Designing a minibinder against a DUF3168 protein

The binder covers a stretch of beta strands and neighbouring loops on a DUF3168 domain-containing protein from Rhodobacterales. This surface offers an exposed strand edge, nonpolar patches and several charged side chains. All structures and binding effects described here come from computation, with no laboratory measurement.

Target sequence: MSSPATELQDAIEAAVRADAALMAIIAGIYDRVPDRPWGAANGYISFGPWDSVSQEGGCQAIEDVSLQLDAWSNRTGRAHCEEIMQRLRRIMGQVQTDRHPIVARGDPFSQVLRDPNGLTLHGVLRYEFQMERYDG

Starting binder, 75 residues: NKLIFKGQFNDEDDILRVEVDLDGKKIEVKVKGKDAKKKQKRLERLLKKQGLDAKKLSKKEFREKVREAVREVLQ

The predicted pose of the binder on its target:
Amino acid sequence: MSSPATELQDAIEAAVRADAALMAIIAGIYDRVPDRPWGAANGYISFGPWDSVSQEGGCQAIEDVSLQLDAWSNRTGRAHCEEIMQRLRRIMGQVQTDRHPIVARGDPFSQVLRDPNGLTLHGVLRYEFQMERYDG
Amino acid sequence: NKLIFKGQFNDEDDILRVEVDLDGKKIEVKVKGKDAKKKQKRLERLLKKQGLDAKKLSKKEFREKVREAVREVLQ
Repeated sequence: MSSPATELQDAIEAAVRADAALMAIIAGIYDRVPDRPWGAANGYISFGPWDSVSQEGGCQAIEDVSLQLDAWSNRTGRAHCEEIMQRLRRIMGQVQTDRHPIVARGDPFSQVLRDPNGLTLHGVLRYEFQMERYDG
Repeated sequence: NKLIFKGQFNDEDDILRVEVDLDGKKIEVKVKGKDAKKKQKRLERLLKKQGLDAKKLSKKEFREKVREAVREVLQ
């Protein structure tokens, strides 16, 4: 049975795949990035690391989940990477989980980095969630 | 000060999930990418090298140390 962090990751993947406008500008969303991830879109999303901590005390088990998403673009200029990130931000503000419900959304962080080769833009997005944990 | 690592490795997806436990302060992390076992060894080495003291670290501070180590492993 999925943990809160795993259910969150699965819900994000499903939400991205269901978003036709976002899927039109990326090749895919990957946990394991394939050898040729760019496709015709010259962009993709990958899951970065997450970490998860149970809050101590209280009647309801609460899990603090911190999860990174990576947006990648090889297109000229910044517009493509920024659009991927903008569409991801909308998804992340609306995503829901069923077994381990999201009960709070923390302040997100994002930045855009340019790879040393000068050709690839890397959007880093970090999101914080509090989720109720139901183990049984 | 016992620093314990309990890892679960998924060969099909190159995904490592590890629980890092410093005297009852438990943090679960997912690390992905090629050579997950090598990354686990590096994570363990980085955290053990710091000589973390459970009496001086809150759970939040420990989580930040683990997150920094993961970030370094993934660079």

The binder lays its third strand along target Trp50 to Ser52, rests its second helix on target Pro49, Asp51 and Val53, and reaches target Asp31 and Arg32 with its loops. Each step makes swaps in the parent sequence, meaning the best design so far, and is compared with it. Swaps carry forward only where stated.

Step 1. What happens on changing Arg67 to Glu in the binder's second helix?

Result: The variant is a much poorer predicted binder, with no reliable placement on the target. Arg67 forms a salt bridge with target Asp51, despite lying near target Arg126. Glutamate probably turns that attraction into repulsion.

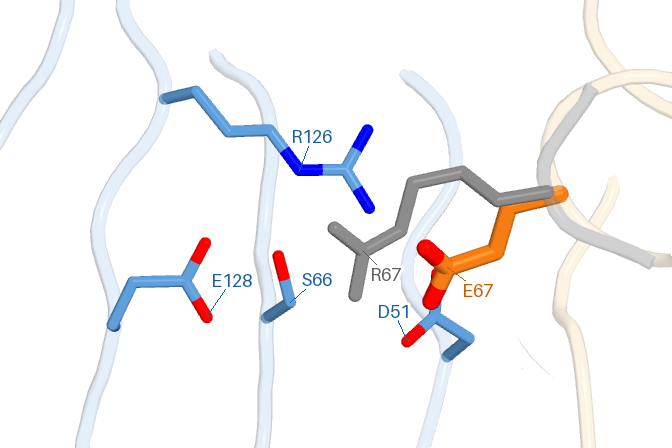
Arg67 to Glu, laid onto the earlier pose near target Asp51 and Arg126, with the old side chain gray, the new one orange and target residues blue. The close-ups each come from a single predicted structure, whose polar contacts are dashed; the description keeps to bonds found in a majority of the models.

Step 2. How does the binder fare with Lys30 to Asp in the third strand and Arg63 to His in the second helix?

Result: It is a poorer predicted binder, and sits differently. Lys30 loses its salt bridge to target Asp31 and its hydrogen bonds to target Gln9, Gly48 and Trp50; the aspartate pairs with the target Ser52 backbone, near negative Glu63. His63 rests on target Gln55, giving up the bridge to Asp51. Either swap could be responsible.

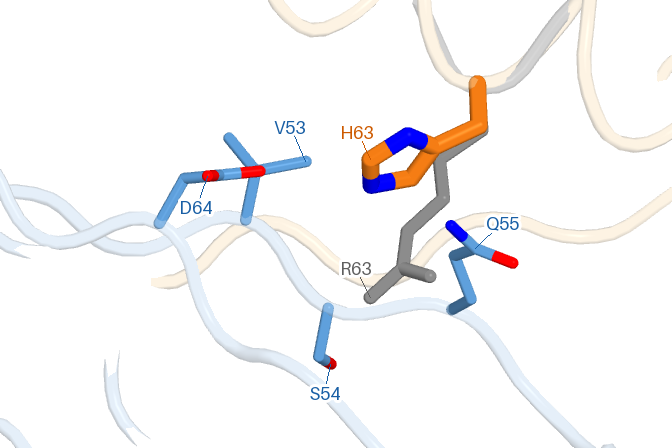
Arg63 to His near target Val53, Gln55 and Asp64, with the old binder laid onto the new pose.

Step 3. What about Asp13 to Arg in a loop, with Arg17 to Glu in the second strand?

Result: A poorer predicted binder emerges. Arg13 gains a salt bridge to target Asp10 and leans on Thr6. Glu17 still touches target Trp50 but lacks arginine's hydrogen bond to Thr6, and binder Glu28 now lies near the like-charged target Glu63.

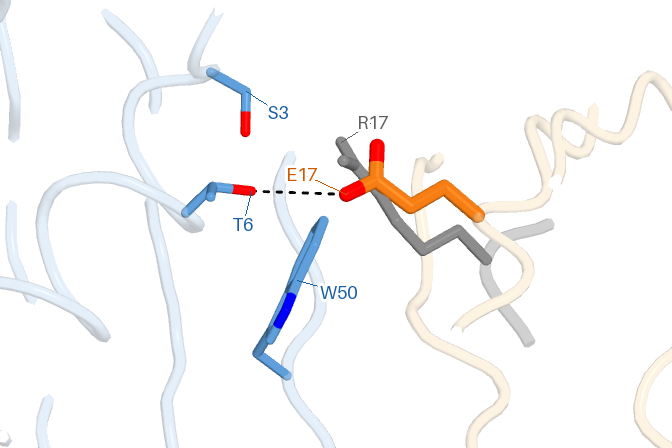
Arg17 to Glu near target Ser3, Thr6 and Trp50.

Step 4. What does Arg17 to Ala do alone?

Result: This gives a poorer predicted binder. Alanine seems too short to replace arginine's hydrogen bond to target Thr6 or its packing against Trp50.

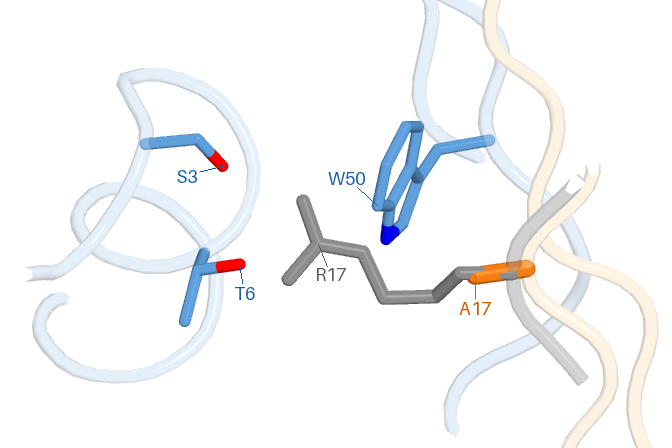
Arg17 to Ala near target Thr6 and Trp50.

Step 5. What follows from Arg17 to Asn with Val29 to Ile in the third strand?

Result: The pair makes a much poorer predicted binder, without a dependable pose. Asparagine lacks arginine's reach and charge, while isoleucine adds bulk where valine only grazes target Trp50 and Asp51. Their effects cannot be separated.

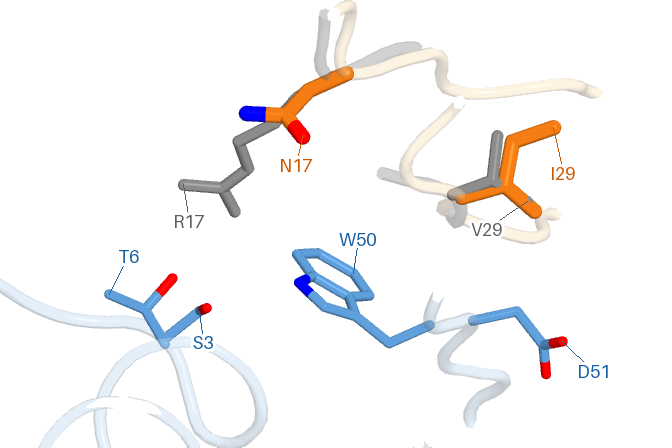
Arg17 to Asn and Val29 to Ile near target Thr6, Trp50 and Asp51.

Step 6. How about Asp13 to Gln with Glu28 to Tyr in the third strand?

Result: This is a much poorer predicted binder, and its position is uncertain. In the parent sequence, Asp13 only brushes target Arg32, whereas Glu28 lies against target Trp50 and pairs backbones with Ser52.

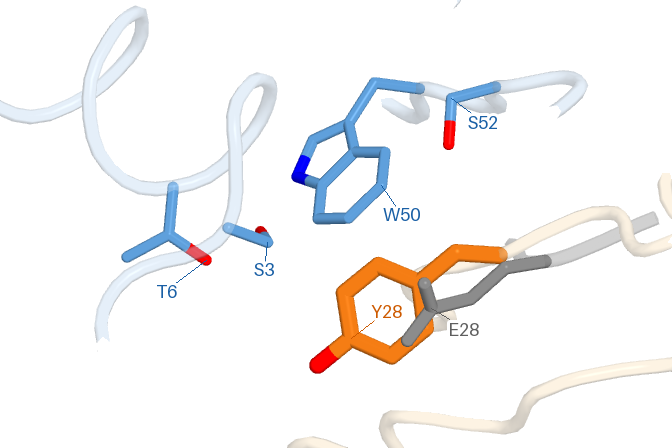
Glu28 to Tyr near target Trp50 and Ser52.

Step 7. And Glu28 to Tyr by itself?

Result: Again the design is a much poorer predicted binder with no settled pose, so this swap suffices to explain the previous loss. A bulky ring beside target Trp50 may hinder strand pairing.

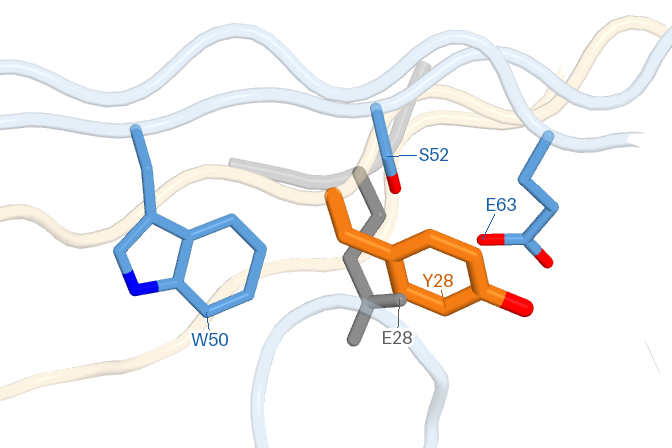
Glu28 to Tyr near target Trp50, Ser52 and Glu63.

Step 8. What comes of Lys32 to Asp, in the loop after the third strand?

Result: The design is a much better predicted binder and becomes the parent sequence. Lysine lies against target Asp31 and hydrogen-bonds to the Phe47 backbone; aspartate instead nestles against target Gly48. A shorter side chain may fit better, though these contacts hardly explain so large a gain.

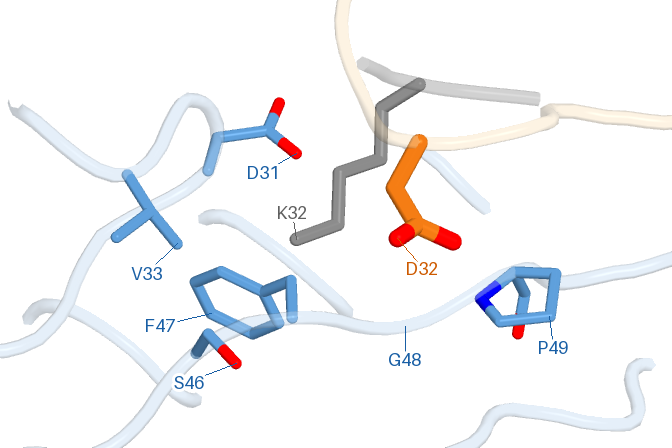
Lys32 to Asp near target Asp31, Phe47 and Gly48.

Step 9. What do Asp32 to Pro and Lys48 to Arg, in the first helix, do together?

Result: They yield a much better predicted binder, and both carry forward into the parent sequence. Pro32 covers target Pro49 as well as Gly48, and may stiffen the loop. Binder Asp13 gains a backbone hydrogen bond to target Arg32, and binder Arg17 trades target Thr6 for a salt bridge with Asp31. Position 48 makes no lasting contact either way, so proline is the likelier cause, but it is not tested alone.

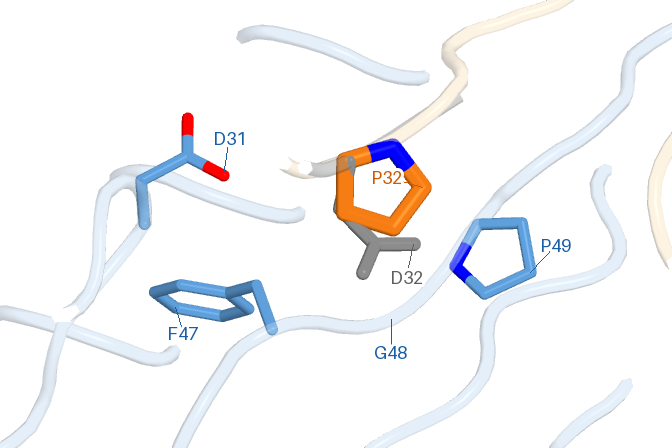
Asp32 to Pro near target Gly48 and Pro49.

Step 10. What is the effect of Glu28 to Gln with Arg67 to Ser?

Result: The outcome is a much poorer predicted binder in a shifted pose. In this parent sequence, Glu28 bridges to target Arg133 and Arg67 to target Asp51. The neutral replacements lose these bridges, and position 28 no longer pairs with target Ser52. Binder Lys59 also loses a bridge to target Glu56.

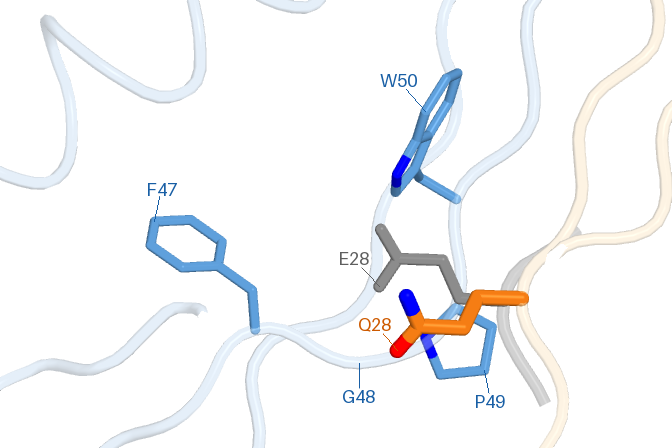
Glu28 to Gln near target Pro49 and Trp50, with the old binder laid onto the new pose.

Step 11. What about Ile15 to Met in a loop, with Lys26 to Tyr in the third strand?

Result: The variant is a poorer predicted binder. Methionine touches target Asp31 as isoleucine does, and tyrosine, like lysine, skims target Ser52 and Val53. Binder Arg17 loses its bridge to Asp31, but the contacts otherwise explain little.

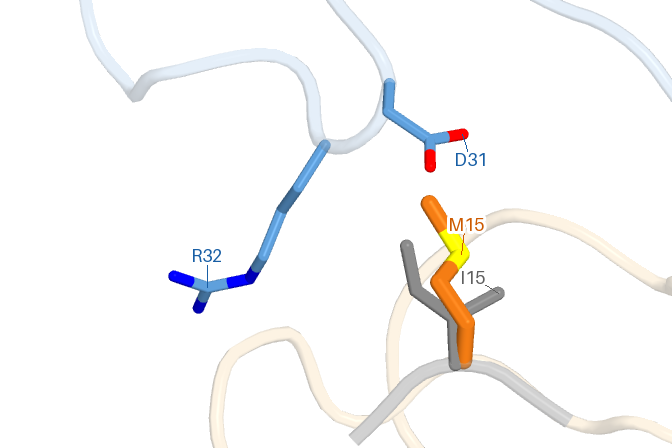
Ile15 to Met near target Asp31 and Arg32.

Step 12. How does Lys30 to Glu fare?

Result: It makes a much poorer predicted binder. Backbone pairing and packing with target Trp50 survive, but the hydrogen bonds to target Gln9 and Gly48 go. A negative charge now faces target Asp31 in place of a salt bridge, which likely drives the loss.

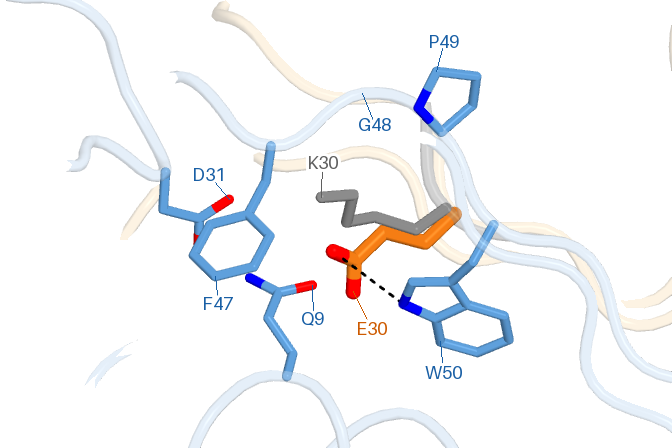
Lys30 to Glu near target Gln9, Asp31, Gly48 and Trp50.

Step 13. What happens with Pro32 to Leu and Lys34 to Gln in the same loop?

Result: Together they give a much poorer predicted binder. Leucine keeps target Gly48 but loses Pro49, and glutamine gives up lysine's contact with target Arg32. Binder Lys30 also loses its hydrogen bond to Gly48, suggesting a disturbed loop.

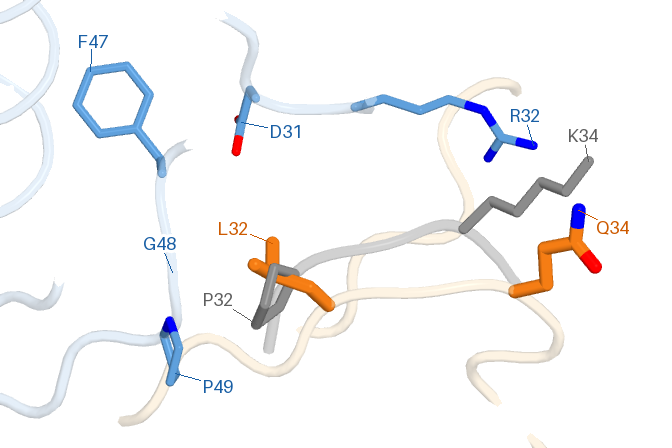
Pro32 to Leu and Lys34 to Gln near target Arg32, Gly48 and Pro49.

Step 14. What of Glu28 to Thr with Pro32 to His?

Result: This is a poorer predicted binder. Threonine keeps the pairing with target Ser52 and touches Trp50, but loses the bridge to Arg133. Histidine contacts target Phe47, Gly48 and Pro49, yet lacks proline's rigidity. Either change may matter.

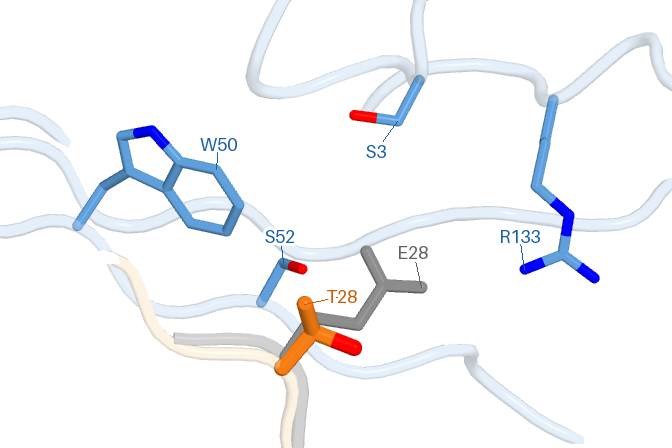
Glu28 to Thr near target Trp50, Ser52 and Arg133.

Step 15. What follows from Ile27 to Lys in the third strand, with Arg63 to His?

Result: A much poorer predicted binder results, with no trustworthy pose. Both original residues lie against target Val53. Lysine brings charge to that nonpolar contact, while histidine probably cannot reproduce arginine's bonds to target Asp51 and Asp64.

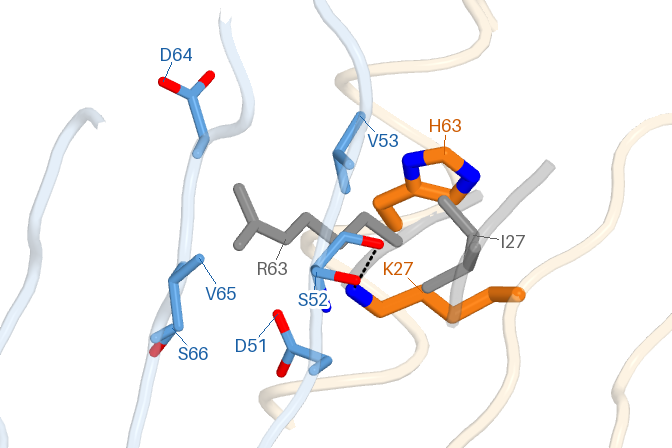
Ile27 to Lys and Arg63 to His near target Asp51, Val53 and Asp64.

Step 16. What does Lys26 to Ile do?

Result: The design is a much poorer predicted binder and adopts another pose. Lysine only skims target Ser52 and Val53, and isoleucine makes no stable contact, so the contacts leave this loss unexplained.

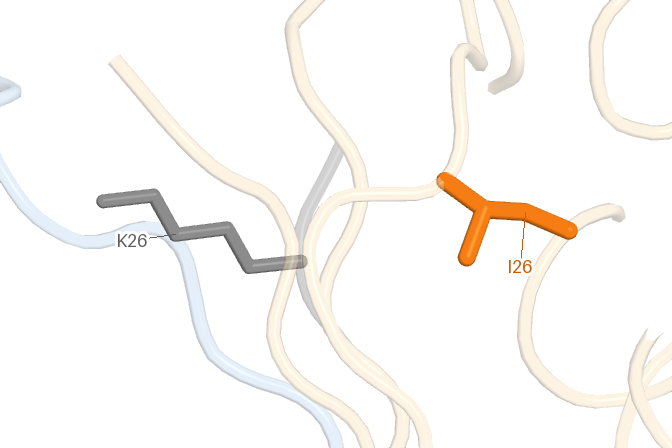
Lys26 to Ile, with the old binder laid onto the new pose and no target residue close enough to draw.

Step 17. How about Asp14 to Glu in a loop, with Arg63 to Leu?

Result: The variant is a comparable predicted binder, and the parent sequence stays. Position 14 loses only a faint touch on target Arg32. Leu63 gives up arginine's salt bridge and hydrogen bonds but still lies against target Asp51 and Val53, suggesting that packing matters more than charge here.

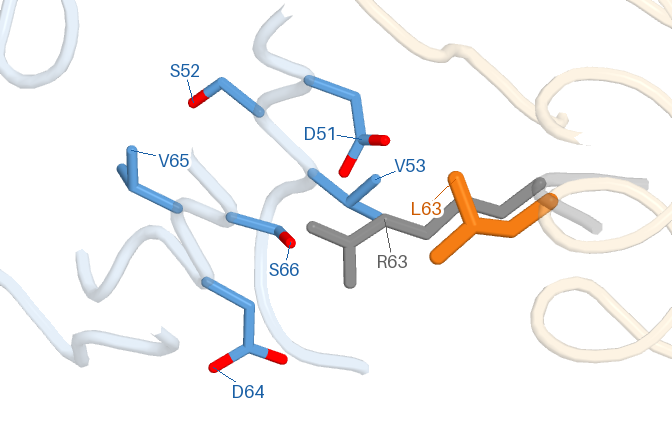
Arg63 to Leu near target Asp51, Val53 and Asp64.

Step 18. What comes of Gly33 to Lys, in the loop beside Pro32?

Result: It gives a much poorer predicted binder. Glycine lightly touches target Asp31, while lysine finds no partner. Binder Asp13 and Arg17 lose their bonds to target Arg32 and Asp31, respectively, with Arg17 returning to Thr6 and Trp50. The loop may need a backbone shape that glycine adopts most easily.

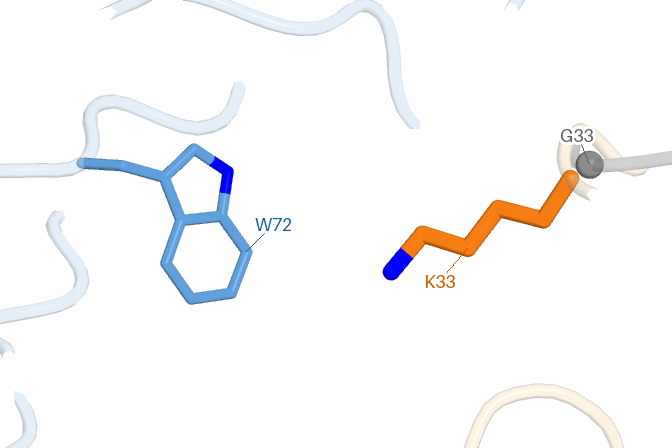
Gly33 to Lys near target Trp72.

Step 19. What does Val29 to Ala do?

Result: Predicted binding is essentially unchanged, and the swap is not kept. Alanine sits against target Asp51, which valine only grazes. Binder Arg63 gains a salt bridge to target Asp64 while binder Arg17 loses its bridge to Asp31, perhaps an even trade.

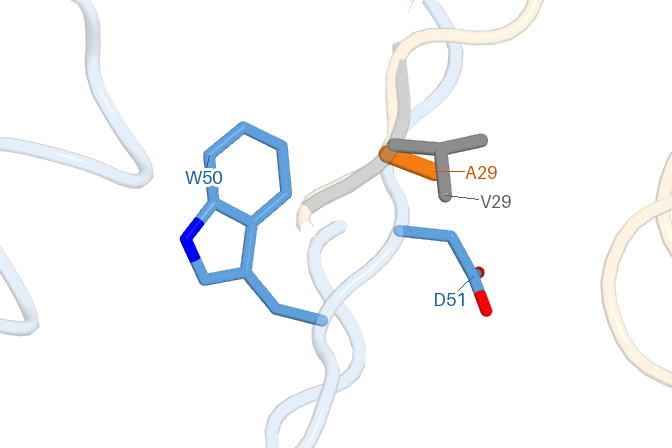
Val29 to Ala near target Trp50 and Asp51.

The best design comes from step 9. It differs from the start by Lys32 to Pro and Lys48 to Arg, and is a much better predicted binder with a confidently modelled interface.

Final sequence: NKLIFKGQFNDEDDILRVEVDLDGKKIEVKVPGKDAKKKQKRLERLLRKQGLDAKKLSKKEFREKVREAVREVLQ

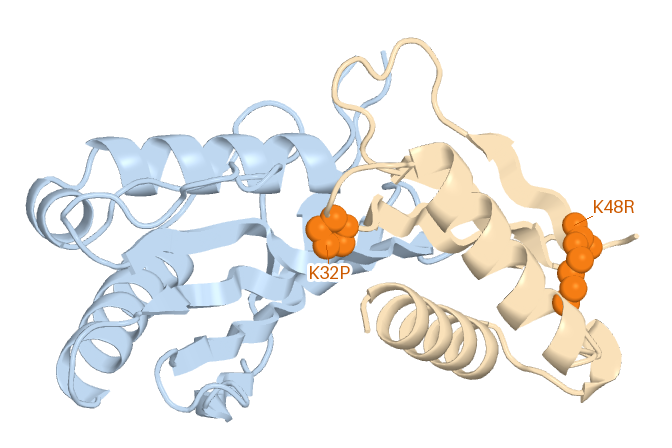
The final complex, with the target pale blue, the binder pale orange and side chains that differ from the start as orange spheres.

The predictions favor a binder strand paired with target Trp50 and Ser52, with positive side chains facing the nearby aspartates: binder Lys30 at target Asp31, and binder Arg67 at target Asp51. They also favor the long Arg17 over alanine, Glu28 within reach of target Arg133, and a compact residue at binder position 32, followed by glycine, against target Gly48 and Pro49. Proline serves there in the best design.

The models retain nonpolar cover from binder Ile27 on target Val53, and from binder Val70 and Leu74 on target Pro49, though none is tested alone. Binder position 63 appears to accept arginine or leucine, and position 29 valine or alanine. The predictions argue against negative charge at binder positions 30 and 67, tyrosine at 28, lysine at 33 and isoleucine at 26.